The target is the actinomycete sporulation protein SsgA: MESIRTAERELPVRLVLSFAASVSVPMRLHYAAHDPYAVRATFSPLGRQGTVEWVFSREVLAEGMTAHAGHGDIRVWPGVGAARDVLYIALSSPAGSALIEASLQDVRLFLDESQSVVPLGGESRQFDLDTEVAHLLAGG

The starting binder is a nanobody: QLQLVESGGGLVQAGGSLRLSCTASGSWLSMGWFRQGPGKEREFVAYIRSYGSSTYYADSVKGRFTISRDNAKNTLYLQMNSLKSEDTAVYYCAARTAGYGAEDVWGKGTRVTVSS

In silico complex, binder last:
């Protein structure tokens, strides 16, 4: 059996469209050892044929489980009171903003699975600087 | 689309110092400084992650250059001390973006000239 090198979990989330409107869409979270600091979130939005992918820091997602985390285009924070089971993810782009409500427990399960791949705090052992630099230089 | 704007380049005598800045318009996972000297290929200088404290340097600049960031201003810095003539180059900021359509982005560069 080959070593586990990825973690992936699909969960329903609510995409908030306005004060009075939201839709439930599947969100797939993906983590890989070869890219140990990043999490990929893929959405299959209604009425489109393609998928939408967002990349953000695993550490932001993890800190967002207990406090407001992130900056700029990606922010994560837990709900309180009646919403204590909810994790909020705010996404911004030049095309617009989105607020996502996810099950805090489902995201916790994903983060636990990702730590079986590479522990939080242990990412530097998996990180290959020479490969990252080569990738950036090739794109330049 | 994320944009990077460098500043802080100029003319400085050997042994002097300069501080470069790079302001980003959006979220990023990692950013770095690269440089291209006259007649040379673009080369790595320094690299930092958006979260955590991990920094990385090319051997040629270790101990002289310090990369840092100010997340509130979404700005990356490169403090260059003990400058040498071989540090003369156009310095570029580059990022691996976060968010939608993550990709590599490069600034237009800022020129640093170190006179002997």

Residues are numbered sequentially along each chain, not by an antibody scheme. The site on SsgA combines a strand running from Val52 to Ser57, loops bearing Tyr37, Asp73 and Phe127, and a hydrophobic helical face made of Leu129, Val133, Leu136 and Leu137. The target's Asp35, Glu59 and Glu132 add negative charge. All structures and effects described here are predictions from models, with no experimental test behind them.

The first mutant has threonine in place of Arg49 and valine in place of Tyr51. The arginine rests on target Tyr37, while the tyrosine lies along target Glu59 and Val60 and hydrogen-bonds to Glu63. Together the substitutions are predicted to improve binding, and this mutant becomes the current lead. The smaller residues still reach target Tyr37 and Glu59, and binder Asn74 gains a hydrogen bond to target His71, so less bulk may let the nanobody settle differently.

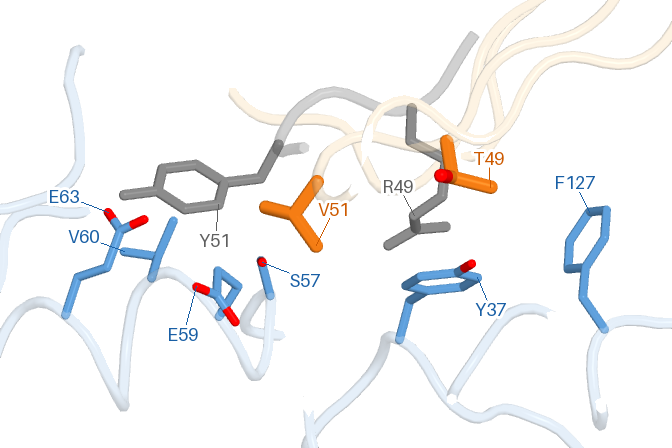
Valine in place of Tyr51 and threonine in place of Arg49, with old side chains gray, new ones orange and target residues, including Tyr37, Glu59 and Glu63, blue. Dashes in these pictures mark polar contacts in a single prediction; the text goes by what most predictions agree on, which may be fewer bonds.

Arginine now returns in place of Thr49 and tyrosine in place of Val51, with aspartate in place of Gly52. The threonine touches target Tyr37 and the valine Glu59, while the glycine has no steady partner. Predicted affinity decreases sharply. No reliable complex emerges, so contacts cannot explain the loss.

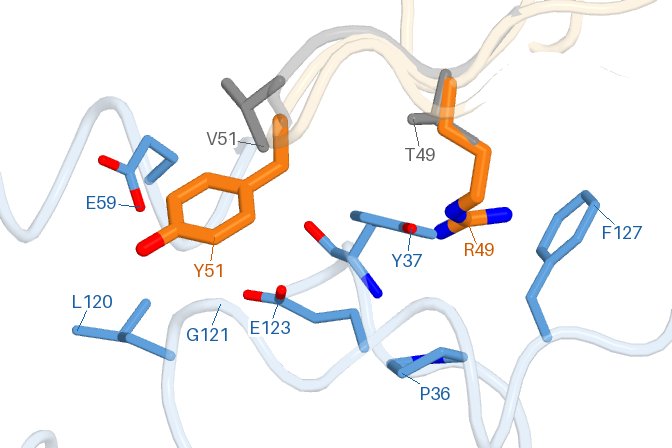
Tyrosine in place of Val51 and arginine in place of Thr49, overlaid on the earlier pose near target Tyr37 and Glu59.

Another mutant combines isoleucine in place of Leu29, asparagine in place of Gly101 and serine in place of Asp104. On the target, the leucine contacts Ala38, Val55 and Ser57, the glycine grazes Glu53, and the aspartate hydrogen-bonds to His135 and touches Leu136. The combination is predicted to impair binding. Ile29 shifts toward target Tyr37 and Phe56, and Asn101 makes a backbone hydrogen bond with target Glu53. Ser104 loses the bond to the histidine, one plausible cost.

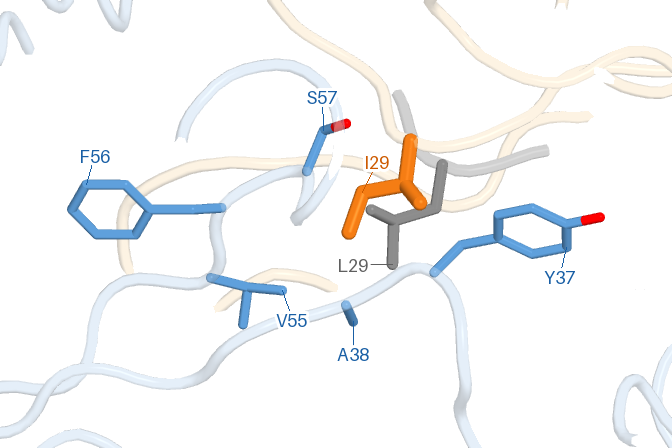
Isoleucine in place of Leu29, beside target Tyr37, Val55 and Phe56.

Tyrosine in place of Leu29 comes with glycine in place of Ser50 and isoleucine in place of Tyr100. The leucine sits by target Ala38, the serine brushes target Ser57, and Tyr100 lies on target Val52 and Trp54. A large decrease in predicted affinity follows. Without a credible binding pose, the cause cannot be assigned.

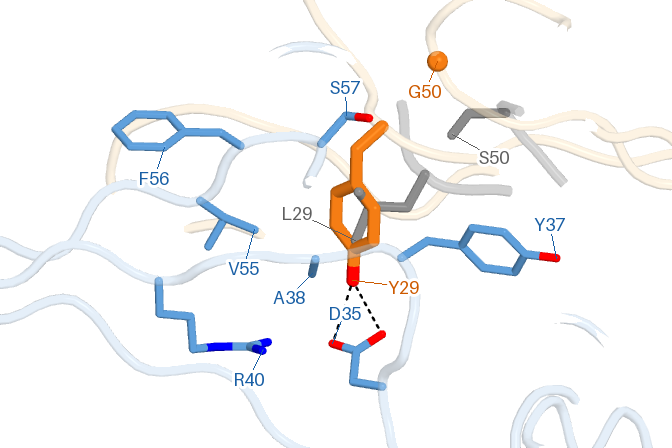
Tyrosine in place of Leu29 and glycine in place of Ser50, near target Tyr37, Ala38 and Ser57.

Alanine in place of Thr97 alters a residue with no steady target contact. Predicted affinity increases, making this the current lead. The alanine has no steady contact either, but binder Ala98 now meets target Val55, and binder Arg69 forms a salt bridge with target Glu59. The benefit is probably indirect, through the shape of the loop.

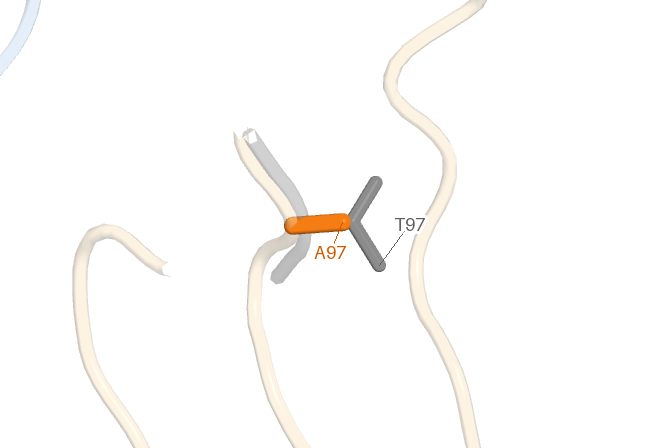
Alanine in place of Thr97, with no target residue near enough to draw.

Arginine in place of Thr49 is next tried alone. In the current lead, the threonine hydrogen-bonds to target Tyr37 and nestles against that ring and Phe127. The substitution is predicted to impair binding severely. Arginine gains a salt bridge with target Glu59 but loses Phe127, suggesting that a compact fit matters more here than an added charge pair.

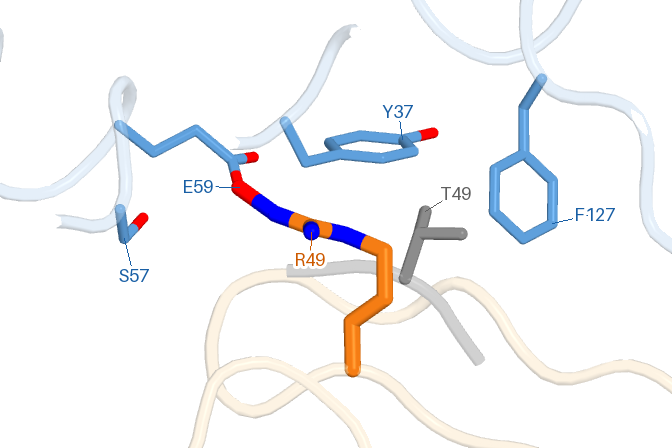
Arginine in place of Thr49, among target Tyr37, Glu59 and Phe127.

Phenylalanine in place of Ala98 enlarges a side chain that touches target Val55. Predicted affinity decreases greatly. The ring reaches target Phe56 and Ser57 as well, but binder Ser27 loses its hold on target Asp73 and Ile74. The added bulk may displace the neighboring binder loop.

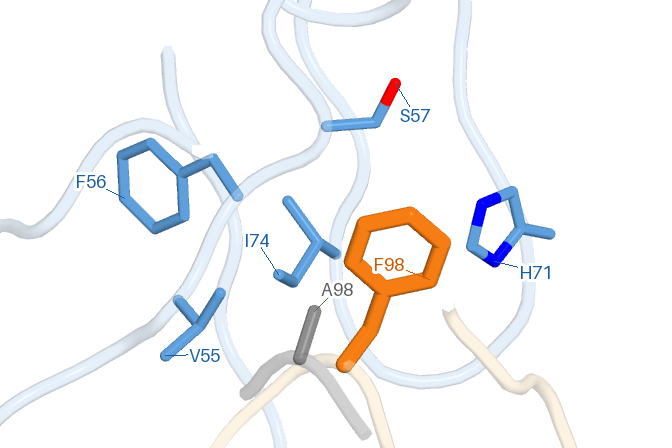
Phenylalanine in place of Ala98, by target Val55, Phe56 and Ser57.

The next mutant carries leucine in place of Trp28, lysine in place of Arg96 and asparagine in place of Tyr100. On the target, the tryptophan grazes Ser57, the arginine forms salt bridges with Asp35 and Glu132, and the tyrosine covers Val52, Trp54 and Ser93. These changes are predicted to impair binding strongly. Lysine preserves the salt bridges, leucine finds no steady partner, and asparagine retains only target Trp54. Lost aromatic surface may contribute, though no substitution is isolated.

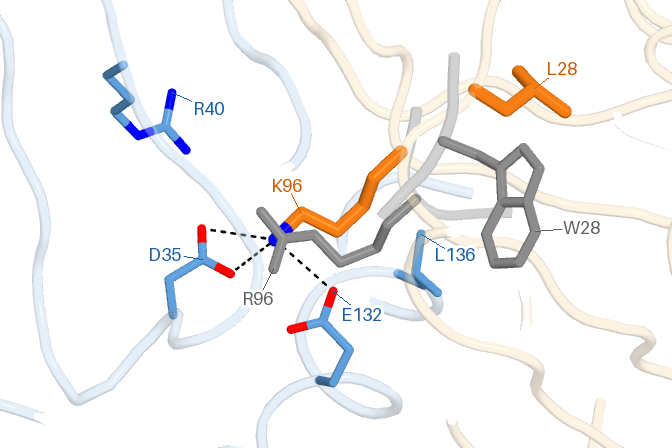
Lysine in place of Arg96 and leucine in place of Trp28, with target Asp35, Arg40 and Glu132.

Valine in place of Tyr56 removes a ring that lies against target Phe127 and Leu129. Predicted affinity decreases. Valine reaches only the leucine and is probably too short to span this hydrophobic patch.

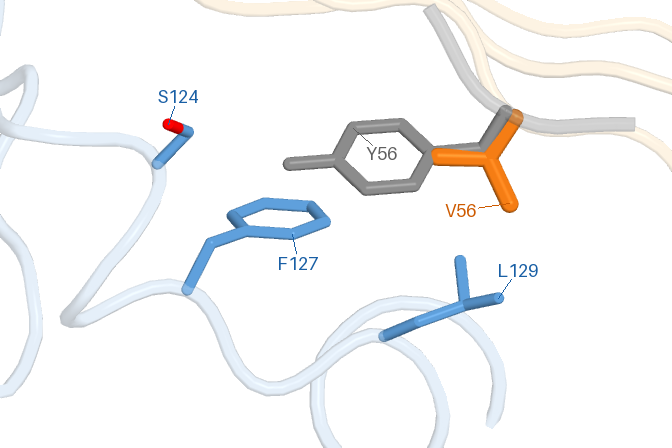
Valine in place of Tyr56, near target Phe127 and Leu129.

Tyrosine in place of Ser27, valine in place of Leu29 and aspartate in place of Tyr47 arrive together. The serine hydrogen-bonds to target Asp73, the leucine contacts target Ala38, Val55 and Ser57, and Tyr47 spans target Phe127, Leu129 and Leu136. Predicted affinity decreases steeply, and the model finds no dependable pose. A charge facing hydrophobic residues could be costly, but the effects cannot be separated.

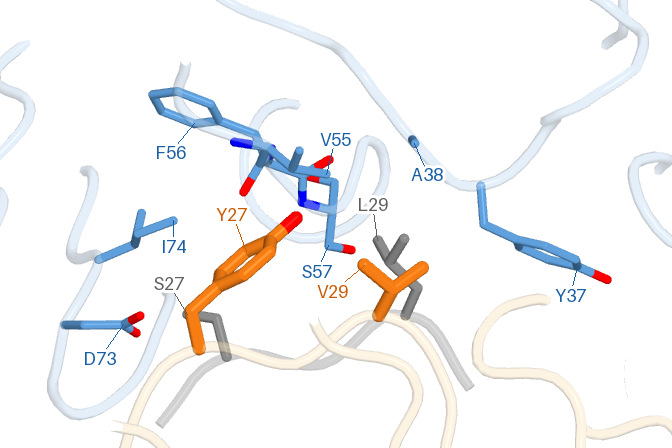
Valine in place of Leu29 and tyrosine in place of Ser27, overlaid on the earlier pose near target Val55 and Asp73.

Valine in place of Tyr47, alone, changes that same contact with target Phe127, Leu129 and Leu136. It is predicted to impair binding. Valine only skims target Leu129, so hydrophobic character without the ring's reach seems insufficient.

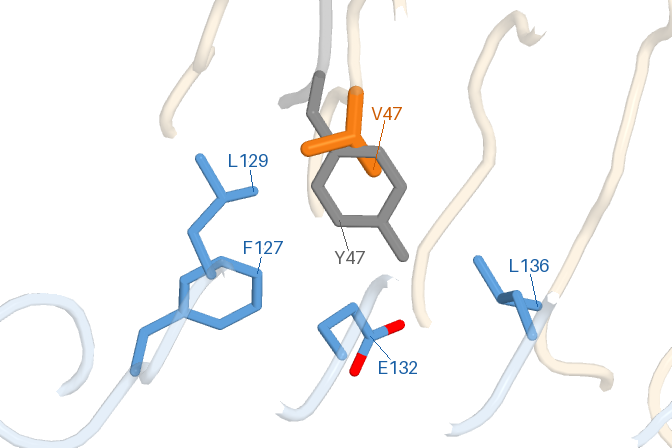
Valine in place of Tyr47, facing target Phe127, Leu129 and Leu136.

Tryptophan in place of Leu29 puts a large ring where leucine meets target Ala38, Val55 and Ser57. The result is a large decrease in predicted affinity, with no convincing complex. The space may be too tight for an aromatic residue, which would also fit the earlier mutant with tyrosine here.

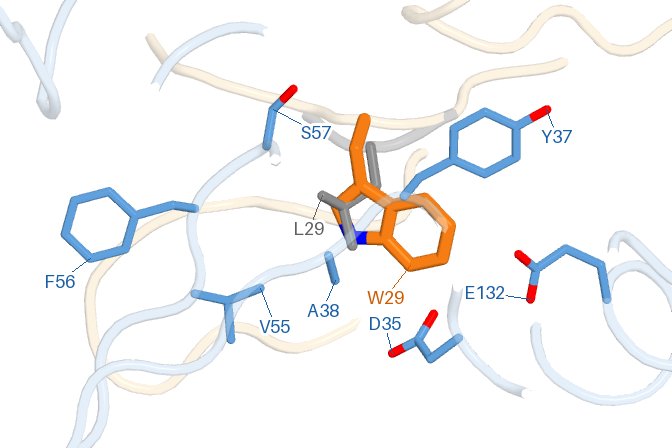
Tryptophan in place of Leu29, near target Tyr37, Ala38 and Val55.

Tryptophan in place of Ser50 is paired with asparagine in place of Tyr100. The serine lightly touches target Tyr37, Ser57 and Glu59, and the tyrosine covers target Val52, Trp54 and Ser93. Predicted affinity is essentially unchanged, and the current lead stays. Trp50 has no steady partner, and Asn100 keeps only target Trp54. A new backbone hydrogen bond between binder Gly101 and target Glu53 may offset the lost packing.

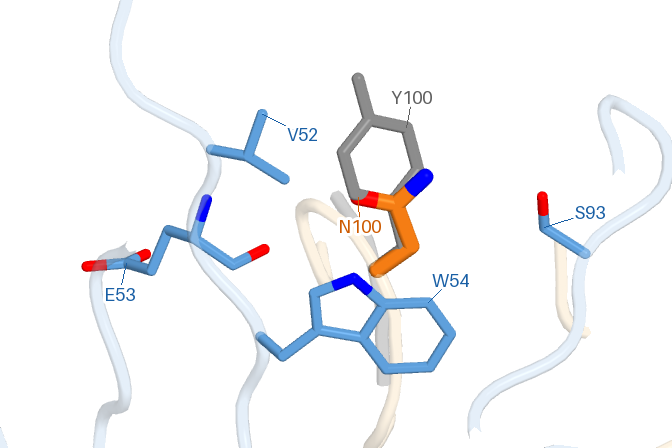
Asparagine in place of Tyr100, beside target Val52, Trp54 and Ser93.

A further mutant has phenylalanine in place of Thr49, alanine in place of Gly99 and valine in place of Ala102. The threonine engages target Tyr37 and Phe127, while Gly99 bonds to the backbone of target Val55 and Ala102 leans on that residue. The set is predicted to impair binding markedly. The new residues keep these partners, but the threonine's hydrogen bond disappears, as does the salt bridge from binder Arg69 to target Glu59. Crowding is a possible cause.

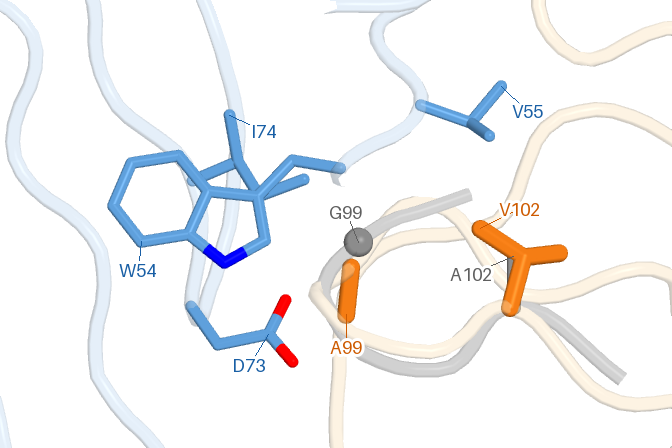
Alanine in place of Gly99 and valine in place of Ala102, along target Trp54 and Val55.

Threonine in place of Tyr56 and asparagine in place of Arg96 alter the packing against target Phe127 and Leu129 and the salt bridges to target Asp35 and Glu132. Predicted affinity decreases drastically. There is no trustworthy pose to inspect, but losing both a ring and a complementary charge is a likely reason.

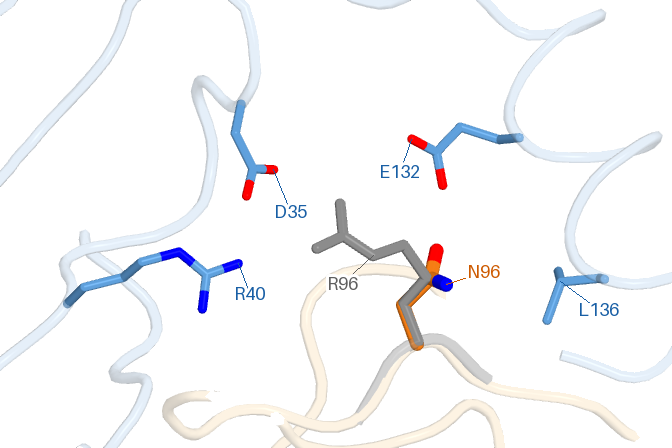
Asparagine in place of Arg96, overlaid on the earlier pose near target Asp35 and Glu132.

Next come aspartate in place of Ser27, threonine in place of Ser30 and tryptophan in place of Ser50. Ser27 holds target Asp73 and Ile74, Ser30 has no steady contact, and Ser50 only brushes the target. This mutant is predicted to improve binding and becomes the current lead. Asp27 moves to target Gly70 and His71, bonding to the histidine's backbone. Thr30 meets target Tyr37 and Phe127 and hydrogen-bonds to Glu132, while Trp50 has no steady partner. The new contacts plausibly explain the gain, although the credit belongs to the set.

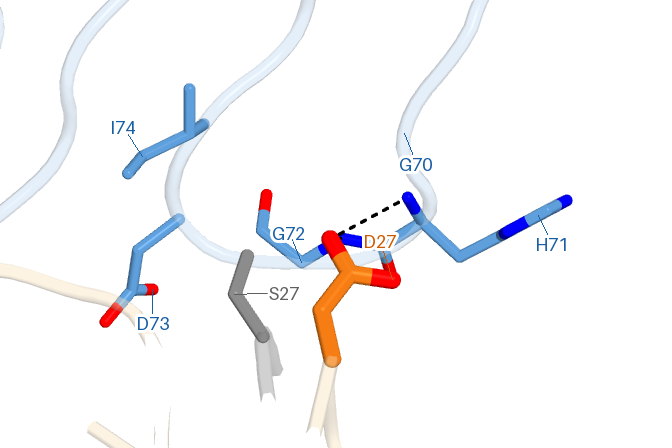
Aspartate in place of Ser27, by target Gly70, His71 and Asp73.

On this background, arginine in place of Thr49 joins serine in place of Val51. Both old residues touch target Tyr37, with the threonine also reaching Phe127 and the valine Glu59. Predicted affinity decreases sharply. Arginine forms salt bridges with target Glu59 and Glu123, and serine makes a backbone hydrogen bond to Glu59. However, binder positions 30 and 49 both lose target Phe127, which may outweigh those gains.

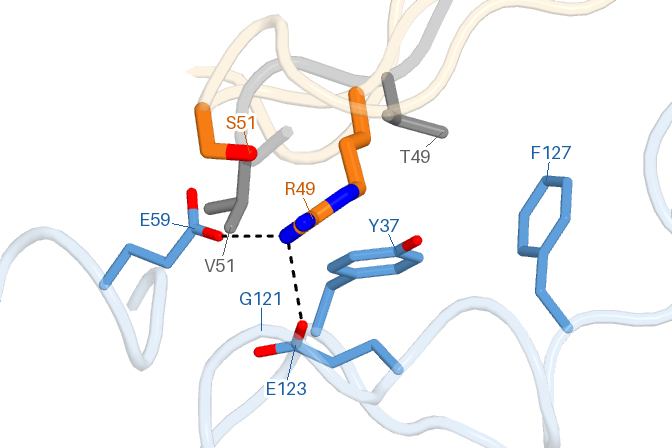
Arginine in place of Thr49 and serine in place of Val51, near target Tyr37, Glu59, Glu123 and Phe127.

Serine in place of Asp27, which contacts target Gly70 and His71, is then combined with the same arginine in place of Thr49 and serine in place of Val51. The mutant is predicted to impair binding greatly relative to the current lead. Ser27 bonds to target Asp73 again and Arg49 makes the same salt bridges, but binder Thr30 again loses target Phe127. Disturbed aromatic packing remains a likely explanation.

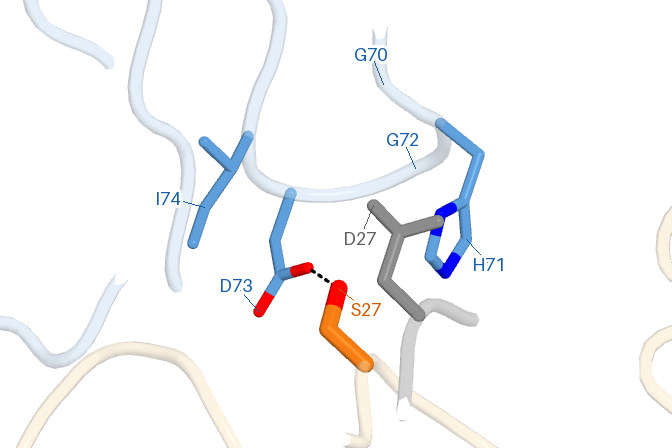
Serine in place of Asp27, beside target Gly70, His71 and Asp73.

The best design overall carries Asp27, Thr30, Thr49, Trp50, Val51 and Ala97, and its predicted affinity is far higher than that of the start: QLQLVESGGGLVQAGGSLRLSCTASGDWLTMGWFRQGPGKEREFVAYITWVGSSTYYADSVKGRFTISRDNAKNTLYLQMNSLKSEDTAVYYCAARAAGYGAEDVWGKGTRVTVSS

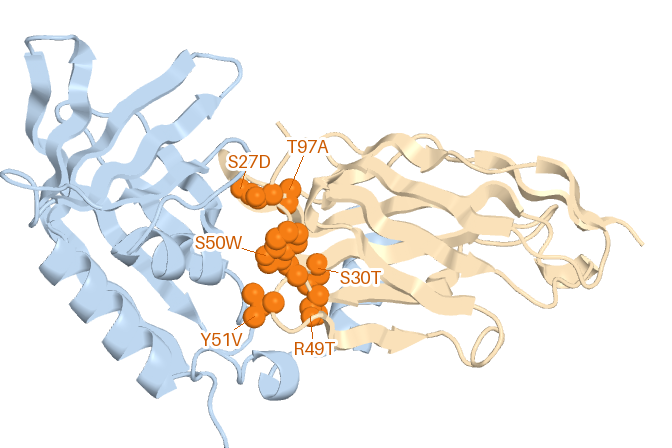
The whole final complex, with the target pale blue, the binder pale orange and side chains that differ from the start as orange spheres.

Against SsgA, the predictions favor aromatic rings at binder positions 47 and 56 to cover target Phe127 and Leu129. Binder Phe34, Phe44 and Trp106, never varied, extend that cover along the helix. Around target Tyr37 they favor modest side chains, namely the binder's Leu29, Thr30, Thr49 and Val51, though positions 30 and 51 change only in combinations.

Near the target strand, the predictions favor alanine at binder positions 97 and 98, with Gly99 and Gly101 supplying backbone hydrogen bonds. The favored design also pairs binder Arg96 with target Asp35 and Glu132, binder Asp104 with target His135, and binder Asp27 with the backbone of target His71. Binder positions 50 and 100 appear more tolerant, at least when changed together.

The substitutions to avoid are arginine at 49, large rings at 29 or 98, and trimming Tyr47 or Tyr56 to valine. In these models, an extra salt bridge or a bigger side chain does not appear to pay when it costs the packing nearby.